Target, a 4'-phosphopantetheinyl transferase domain-containing protein from Siphonobacter: MKELPRVWPLLNRAELRPKGEDFLLKIRNLSGSFPKTSNLKCPTAFDESIFLSKFKQNRMPLVWMRPFDGQGQVALWEITEELEELQHLFRGSPADIATFQEINHPQKQREFLASRILIQTLVESVGETYHGIRKDIYDKPFLHNTNSHFSLSHSLRFAAVIWHPVERVGIDIEPISEKLAVVSHKYLSETEQEHAQKNLRKLGIYWTGKEALYKLYGEKKLSFKGNILIEPFSEESLHITGWIRTETESKSYQLEVIAVEDCILTVVAE
Starting binder, a nanobody: EVQLVESGGGLVQAGGSLRLSCVASGIKYGLNSMAWYRQPPGNERDWVATIFGPIIRYADSVKGRFTVSRDNAKNTLYLQMNSLEPEDTATYYCWDNSNEIWGQGTLVTVSS

This is the structural model for those sequences.
């Protein structure tokens, strides 16, 4: 794997380590021709994420949608709306409404509504009609009345969705956290643990990569430690190689790794 | 290919109103993820508003004065600007998030 310049230097460069307001202006997704750098912001910005929340008066919340794998699409939504706002925006299917009514925790209600609004928005943006979601015998979600594929992930701060008209897909977004190091022996092989060396960014990439592959596969429970393997990479890698290996098959996949503030977003298509 | 063309800019007195249009050509699936930005003279481009599906978000400096809307039948994004202030003077750009394309911009000048 070829090492790339560190994505994280955007937050550690002299022009990106200003006092107060200058820093906020540099990370607002506003630049002359392209807001490209804002989509690749370093998740090492734990302190910067807290800093941004204090100074977010002029900060555009992260929201984007872009092409993926030819005909596919990936969307990200930073959830800044309160539950009441999300309820007013929500137009979900009858099944979505029924599922929502079973959710009691307000934060989980918020995440659910945001995810369903995001899925419906993406589906409509590609010219299809949203008919809701159902699950198969493995609990894998499917869009109703279509042969297209999707995958969804969300956290407290973000909802993310990937769609493709023909290829199976997977997506995962997770904050970089010490929790991943505490349990790394449960999801990493010995070789992967040696490569990661408790580096939190590498652990985030491993976890989100394995989750994305797990979601892509979908047919039966895979062992993250034994069946889903990721080749060594640097913490600045934008593309990594993963494998799904079972008794009957062995297949490699190219995954894209996207830094989203203090989170790692990983996407894959067959 | 996708192209964005803004129009409706001009000279207006403080307290006045303008409506900007951004006509998109080559759009396949409607205007689902779009934004307005502005660049004041001598300054960096600032975010103004975003429309993403049913979600509309505004910068604090324009809330209550500016309204974004769209007409997918005409592939047009609008920015209605009311109660204009001299600080609103800028070149206004539309941005298509899905195709990562800017328009050419339209100049708004607010005189005191």
């Amino acid at each position: 794997m070829k090492e790339l310049p560190r994505v994280w230097p955007l937050l550690n460069r002299a022009e990106l380590r200003p006092k107060g307001e200058d820093f906020l202006l540099k990370i607002r997704n506003l630049s002359g021709s392209f807001p490209k750098t804002s989509n690749l912001k370093c998740p090492t910005a734990f302190d910067e994420s807290i800093f941004l929340s204090k100074f977010k008066q002029n900060r555009m919340p992260l929201v984007w949608m872009r092409p993926f794998d030819g005909q596919g699409q990936v969307a990200l939504w930073e959830i800044t709306e309160e539950l009441e706002e999300l309820q007013h925006l929500f137009r979900g299917s009858p099944a979505d409404i029924a599922t929502f009514q079973e959710i009691n925790h307000p934060q989980k209600q918020r995440e659910f509504l945001a995810s369903r609004i995001l899925i419906q928005t993406l589906v409509e943006s590609v010219g299809e009609t949203y008919h809701g979601i159902r699950k198969d015998i493995y609990d894998k979600p499917f869009l109703h009345n279509t042969n297209s594929h999707f995958s969804l992930s969300h956290s407290l701060r973000f909802a993310a969705v990937i769609w493709h008209p023909v290829e199976r897909v997977g997506i995962d977004i997770e904050p970089i956290s010490e929790k991943l190091a505490v349990v790394s022996h449960k999801y990493l092989s010995e070789t992967e643990q040696e490569h990661a060396q408790k580096n939190l960014r590498k652990l985030g990439i491993y976890w989100t990569g394995k989750e994305a592959l797990y979601k892509l596969y979908g047919e039966k429970k895979l062992s993250f430690k034994g069946n889903i393997l990721i080749e060594p990479f640097s913490e600045e890698s934008l593309h990594i190689t993963g494998w799904i290996r079972t008794e009957t098959e062995s297949k490699s996949y190219q995954l894209e790794v996207i830094a989203v503030e203090d989170c790692i977003l990983t996407v894959v298509a067959e | 290919e996708v192209q964005l063309v803004e129009s409706g800019g001009g000279l207006v007195q403080a307290g006045g109103s303008l409506r900007l249009s951004c006509v998109a050509s080559g759009i396949k699936y409607g205007l689902n993820s779009m934004a307005w930005y502005r660049q004041p003279p001598g300054n960096e481009r600032d975010w103004v508003a975003t429309i993403f599906g049913p979600i509309i978000r505004y910068a604090d400096s324009v809330k209550g004065r500016f309204t974004v809307s769209r007409d997918n039948a005409k592939n047009t994004l609008y920015l209605q600007m009311n109660s204009l202030e001299p600080e609103d003077t800028a070149t206004y750009y539309c941005w298509d998030n899905s195709n990562e394309i800017w328009g050419q911009g339209t100049l708004v000048t607010v005189s005191s």

Enzymes of this family attach a phosphopantetheine arm to carrier proteins. Residues are numbered sequentially along each chain shown. Structures and binding effects alike are computed from models, and no experiment has yet tested them.

The target's site is largely apolar. Strand residues Val63, Trp64, Met65, Ala75 and Trp77 lie near helix residues Ile117, Leu118 and Thr121, with Met60 and Pro61 in a loop at the edge. Charge comes from Arg66, Glu78 and Glu81. On the starting nanobody, CDR2 does most of the work: Phe52 reaches Val63, Met65, Leu118 and Thr121, while Arg57 lies against Pro61 and Trp77 and pairs with Glu81. CDR1 touches Ser125 to Gly127, and CDR3 touches Trp64. Each variant below is made from the template, meaning the best design so far.

Gly53, in CDR2, makes only slight contact with the target's Thr121. What does a negative charge do there, in the swap G53D? It is predicted to be deleterious, and the template stays. The model gives no dependable placement for Asp53, so contacts cannot explain the result; a charge beside a mostly apolar surface is one possible cause.

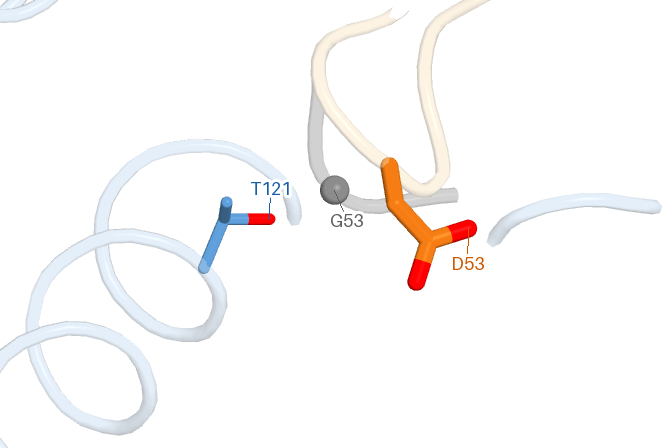
Close-up of G53D, with the old side chain in gray, the new one in orange and the target's Thr121 in blue. Only one of the repeated predictions is pictured each time, with dashes for its possible hydrogen bonds; the description keeps to bonds found in a majority of the models.

Tyr29, in CDR1, lies against the target's Ser125, Val126 and Gly127. Does the swap Y29I, which removes the ring, matter? It is predicted to be neutral, so the template is kept. Ile29 has no lasting contact, but the pose shifts: Leu31 now meets Glu124 and Ser125, and Ser33 hydrogen-bonds to the backbone of Val63, while Asn32 and Asn97 lose their contacts. These gains and losses may roughly cancel.

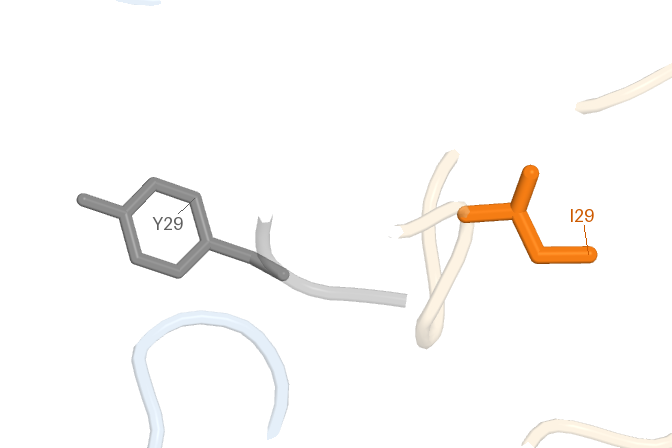
Close-up of Y29I, the old binder laid onto the new pose, with no target residue close enough to be drawn.

Suppose two CDR2 residues change together, T50L and G53N. Thr50 rests on the target's Met60, and Gly53 just grazes Thr121. Is the pair worth having? Predicted affinity stays about level, and the template is unchanged. Leu50 reaches Val63 as well as Met60, and Asn53 still only grazes Thr121. Tyr29 moves from the helix to Pro67, so the larger apolar contact at 50 may be offset elsewhere.

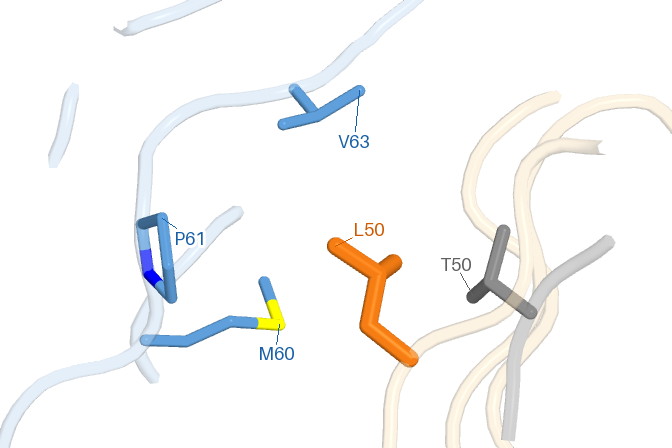
Close-up of T50L, with the target's Met60, Pro61 and Val63.

Phe52 sits mid-CDR2 against the target's Val63, Met65, Leu118 and Thr121. Can proline stand in, through F52P? This variant is expected to be a much weaker binder, and the template stands. No reliable pose emerges for Pro52. The likely reason is the loss of a large aromatic side chain from an apolar surface.

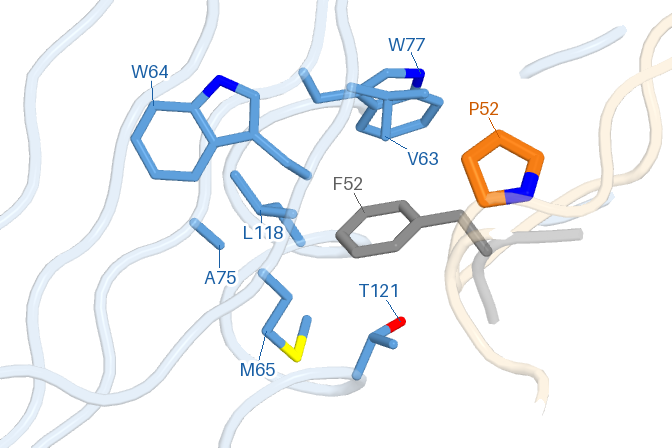
Close-up of F52P, with target residues including Val63, Met65, Leu118 and Thr121.

Next, R57S in CDR2 is paired with E100Y in CDR3. Arg57 packs against Pro61 and Trp77, hydrogen-bonds to the backbone of Glu78 and forms a salt bridge with Glu81; Glu100 lies just within reach of Arg66. How does the pair fare? It is predicted to weaken binding, and the template remains. Neither new residue is placed with confidence. Both swaps remove a charge that could complement the target's, but their shares cannot be separated.

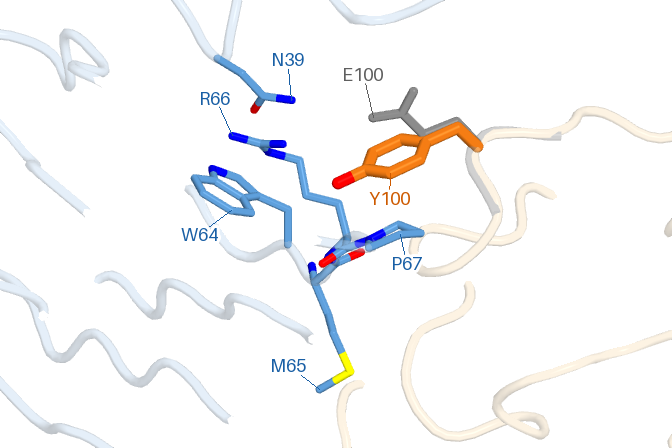
Close-up of E100Y, the variant laid onto the earlier design's pose, with target residues including Trp64, Arg66 and Pro67.

What if leucine replaces both Gly53 and Arg57, as G53L and R57L? The first residue barely meets Thr121; the second has the packing and polar contacts just described. The pair is predicted to be damaging, so the template holds. Again the model settles on no trustworthy placement. Leucine cannot replace arginine's polar contacts, though G53L may contribute too.

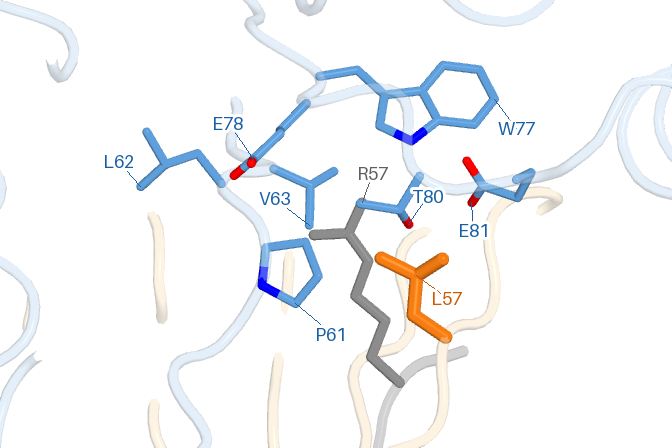
Close-up of R57L, with target residues including Pro61, Trp77, Glu78 and Glu81.

Now take R57Y alone. It gives up arginine's positive charge, and with it the salt bridge to Glu81, for a ring with a hydroxyl. Is that a good trade? It is predicted to strengthen binding by a large margin, and this variant becomes the template. Tyr57 packs on Pro61 and Glu81 and hydrogen-bonds to Trp77 and Glu81, while Phe52 shifts onto Trp64 and Trp77. A side chain both aromatic and polar seems to suit this mixed patch.

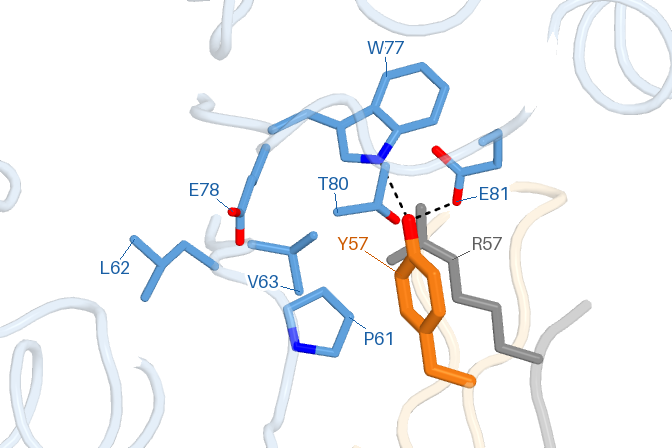
Close-up of R57Y, with target residues including Pro61, Trp77 and Glu81.

Does the new template accept Y29E with E100P? Tyr29 touches Ser125, Val126 and Gly127, and Glu100 now forms a salt bridge with the target's Arg66. Predicted affinity decreases sharply, and the template stays. Glu29 keeps to Val126 and Gly127, and Pro100 meets Pro67. Losing the charge that pairs with Arg66 probably hurts, but Y29E may share the blame.

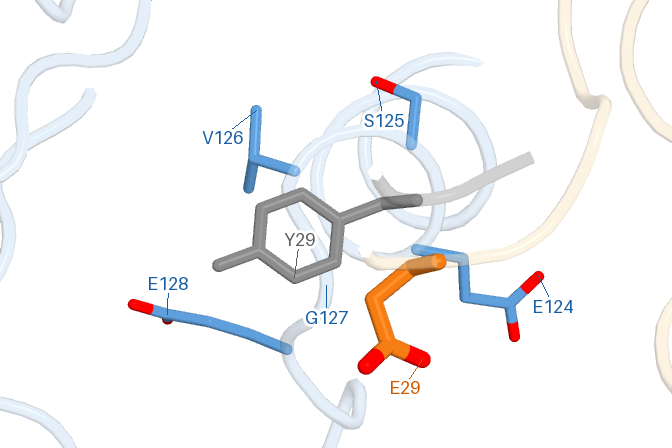
Close-up of Y29E, with target residues including Glu124, Ser125, Val126 and Gly127.

How much depends on what Tyr57 offers beyond bulk? The single swap Y57L tests this, starting from packing on Pro61 and Glu81 and hydrogen bonds to Trp77 and Glu81. The variant is expected to be a far weaker binder, and the template is retained. Leu57 touches only Pro61, and the shifted pose also loses the salt bridge between Glu100 and Arg66. An apolar side chain cannot make tyrosine's hydrogen bonds.

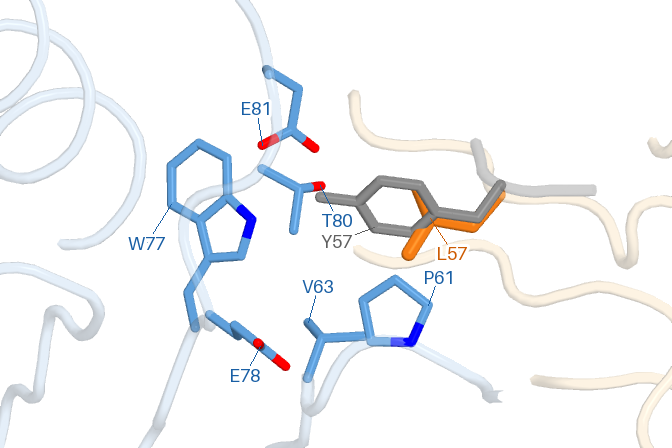
Close-up of Y57L, with target residues including Pro61, Trp77 and Glu81.

Could a positive charge serve instead? Y57K is tried along with N32I, which replaces a CDR1 asparagine resting on Ser125. The pair is predicted to be deleterious, and the template does not change. Lys57 has many contacts: packing on Pro61, hydrogen bonds to Thr80 and the backbone of Glu78, and a salt bridge with Glu81. Ile32 still meets Ser125. Phe52, however, leaves Trp64 and Trp77, so polar contacts at 57 may not make up for the lost ring.

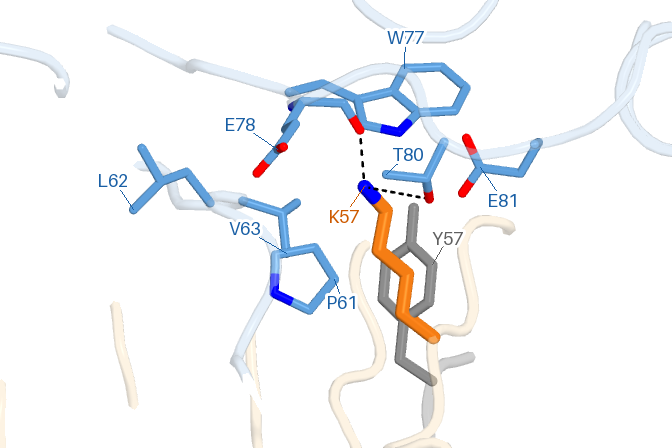
Close-up of Y57K, with target residues including Pro61, Glu78, Thr80 and Glu81.

What of a small polar side chain, Y57N, combined with I55T? Ile55 lies on the target's Trp77, close to where Tyr57 makes its contacts. The pair is predicted to weaken binding, leaving the template in place. Thr55 still touches Trp77, but Asn57 retains only Pro61, and Glu100 loses Arg66. Asparagine is polar but has no ring, which may be why it falls short.

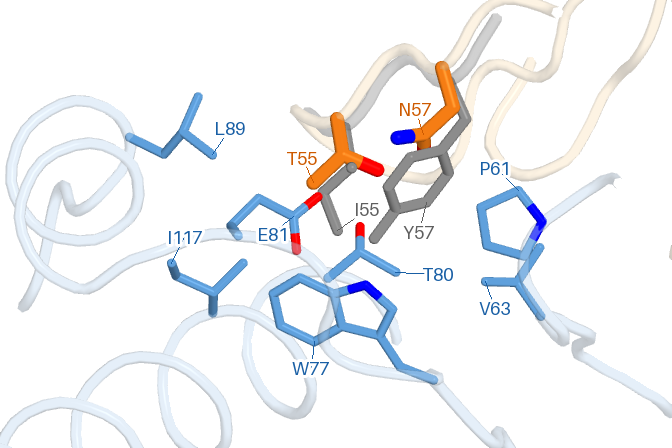
Close-up of Y57N and I55T, with target residues including Pro61, Trp77, Glu81 and Ile117.

N32G removes the side chain that rests on Ser125, while I56K changes a CDR2 residue with no lasting target contact. What should one expect? The pair is predicted to be beneficial, and it becomes the template. Gly32 only brushes Met65, and Lys56 still touches nothing steadily. The pose moves, taking Tyr29 from the helix to Gly70 and Gln71, with a backbone hydrogen bond to Gln73. That relocation may help, but the contacts do not show which swap matters.

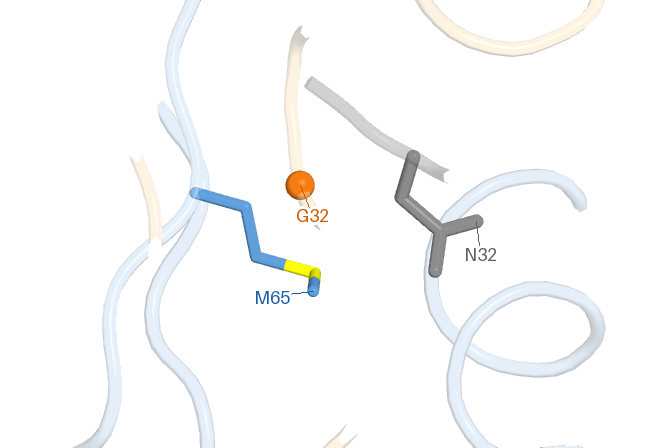
Close-up of N32G, the old binder laid onto the new pose, with the target's Met65.

Can Phe52 be trimmed to leucine, F52L, while Gly32 becomes aspartate, G32D? Phe52 now covers Val63, Met65, Ala75, Leu118 and Thr121; Gly32 barely meets Met65. The variant is predicted to be severely damaging, and the template survives. Leu52 loses Ala75 and Leu118, while Asp32 gains Ser125. The smaller, non-aromatic side chain probably fills the site less well, though G32D is not cleared.

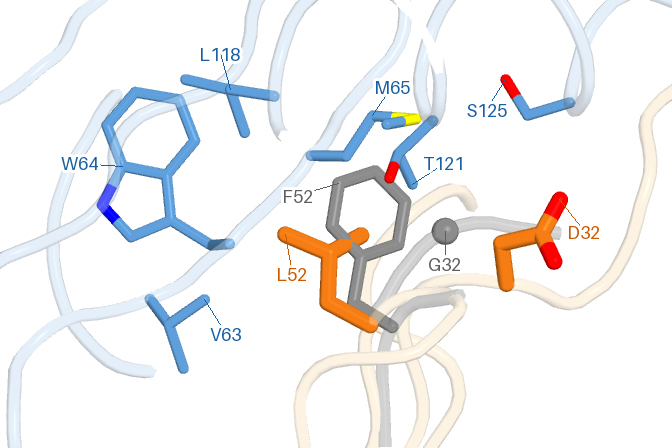
Close-up of F52L and G32D, the old binder laid onto the new pose, with target residues including Val63, Met65, Leu118 and Ser125.

In CDR1, Y29T and S33R come together. Tyr29 packs on Pro67, Gly70 and Gln71, with its backbone bonded to Gln73; Ser33 hydrogen-bonds to the backbone of Val63. Does the added charge pay? Predicted affinity decreases, and the template is kept. Arg33 keeps its bond to Val63 and gains a salt bridge with Glu21, but Thr29 returns to Val126. The new ion pair apparently does not offset what the shifted pose loses.

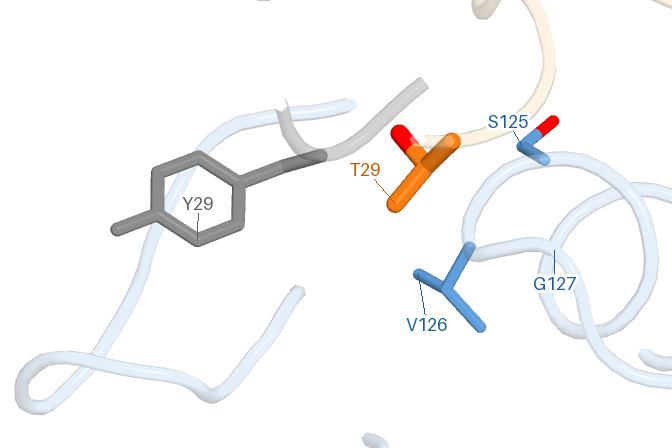
Close-up of Y29T, the old binder laid onto the new pose, with the target's Ser125, Val126 and Gly127.

Y57F removes only tyrosine's hydroxyl, and P54V accompanies it. Tyr57 packs on Met60, Pro61, Val63 and Glu81 and hydrogen-bonds to Trp77 and Glu81; Pro54 lightly touches Leu89, Ile117 and Thr121. Is the ring enough? The pair is predicted to be disadvantageous, and the template stays. Phe57 still packs on Pro61, Val63, Trp77 and Glu81 but loses both hydrogen bonds, a plausible cause. Val54 rests on Leu89, and its effect is not isolated.

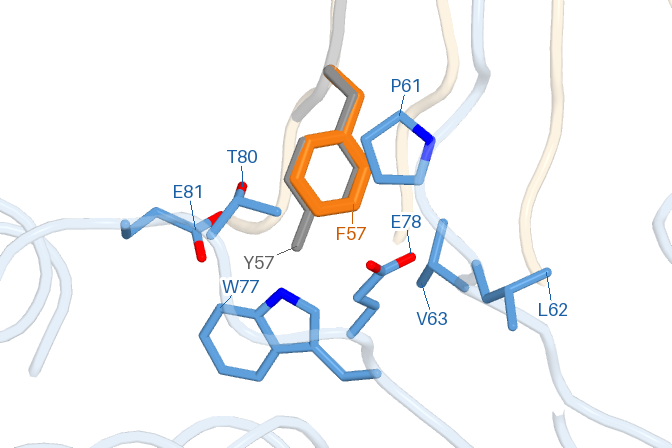
Close-up of Y57F, the old binder laid onto the new pose, with target residues including Pro61, Val63, Trp77 and Glu81.

What if F52T shrinks the central ring while N97G strips a CDR3 side chain that packs on Trp64 and hydrogen-bonds to the backbone of Met65? This variant is expected to be a much weaker binder, and the template stands. Thr52 only skims Val63, Met65 and Thr121, and Gly97 makes similarly faint contacts. Both swaps remove side-chain contact, so the loss cannot be divided between them.

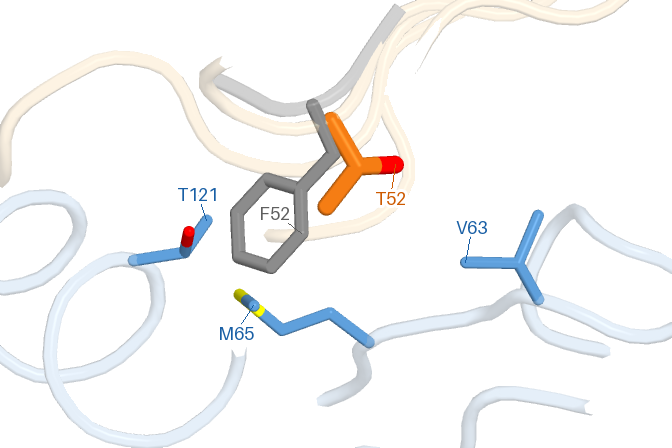
Close-up of F52T, the old binder laid onto the new pose, with the target's Val63, Met65 and Thr121.

Finally, Y29H is joined by N97D. Tyr29 holds Pro67, Gly70, Gln71 and, through its backbone, Gln73; Asn97 has the Trp64 and Met65 contacts above. Does the pair help? It is predicted to be advantageous, and it becomes the template. His29 keeps only the backbone bond to Gln73. Asp97 keeps its bond to the backbone of Met65 and packs on Met65 as well as Trp64, while Ser98 gains a hydrogen bond to Gln73. The CDR3 gains may outweigh the lost packing at 29, but the swaps are not tested apart.

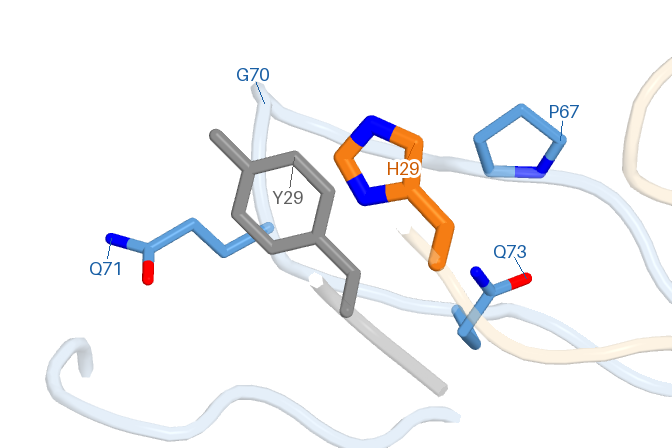
Close-up of Y29H, with the target's Pro67, Gly70, Gln71 and Gln73.

This last variant is the overall best, predicted to bind far more strongly than the start. It carries Y29H, N32G, I56K, R57Y and N97D.

Final design: EVQLVESGGGLVQAGGSLRLSCVASGIKHGLGSMAWYRQPPGNERDWVATIFGPIKYYADSVKGRFTVSRDNAKNTLYLQMNSLEPEDTATYYCWDDSNEIWGQGTLVTVSS

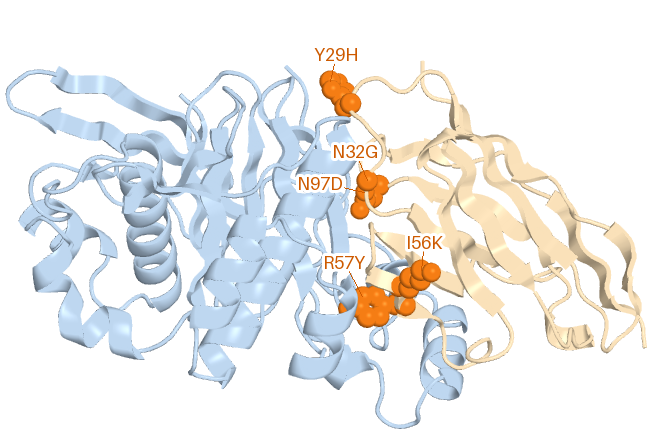
The whole final complex, target pale blue and binder pale orange, with the side chains that differ from the start as orange spheres.

What does this target want from a binder? The predictions favor a large aromatic side chain at 52, set against Val63, Met65, Ala75, Leu118 and Thr121. Proline alone fares far worse there, and leucine and threonine do so in pairs. At 57 they favor tyrosine, which packs on Pro61 and hydrogen-bonds to Trp77 and Glu81. Arginine and leucine are clearly inferior in single swaps; lysine, asparagine and phenylalanine also lose, but alongside other changes.

In CDR3, a side chain at 97 that packs on Trp64 and bonds to the backbone of Met65 looks useful, with aspartate promising but not isolated. Keeping Glu100 opposite Arg66 is prudent, since both variants that replace it do worse, each with a second swap. Position 29 is more forgiving: isoleucine is neutral in the starting design, and histidine appears in the best one. Glycine at 32 and lysine at 56 arrive together, so their separate value is unknown.

Avoid aspartate at 53, and do not count contacts alone: Lys57 and Arg33 both gain salt bridges in variants that are predicted to bind less well.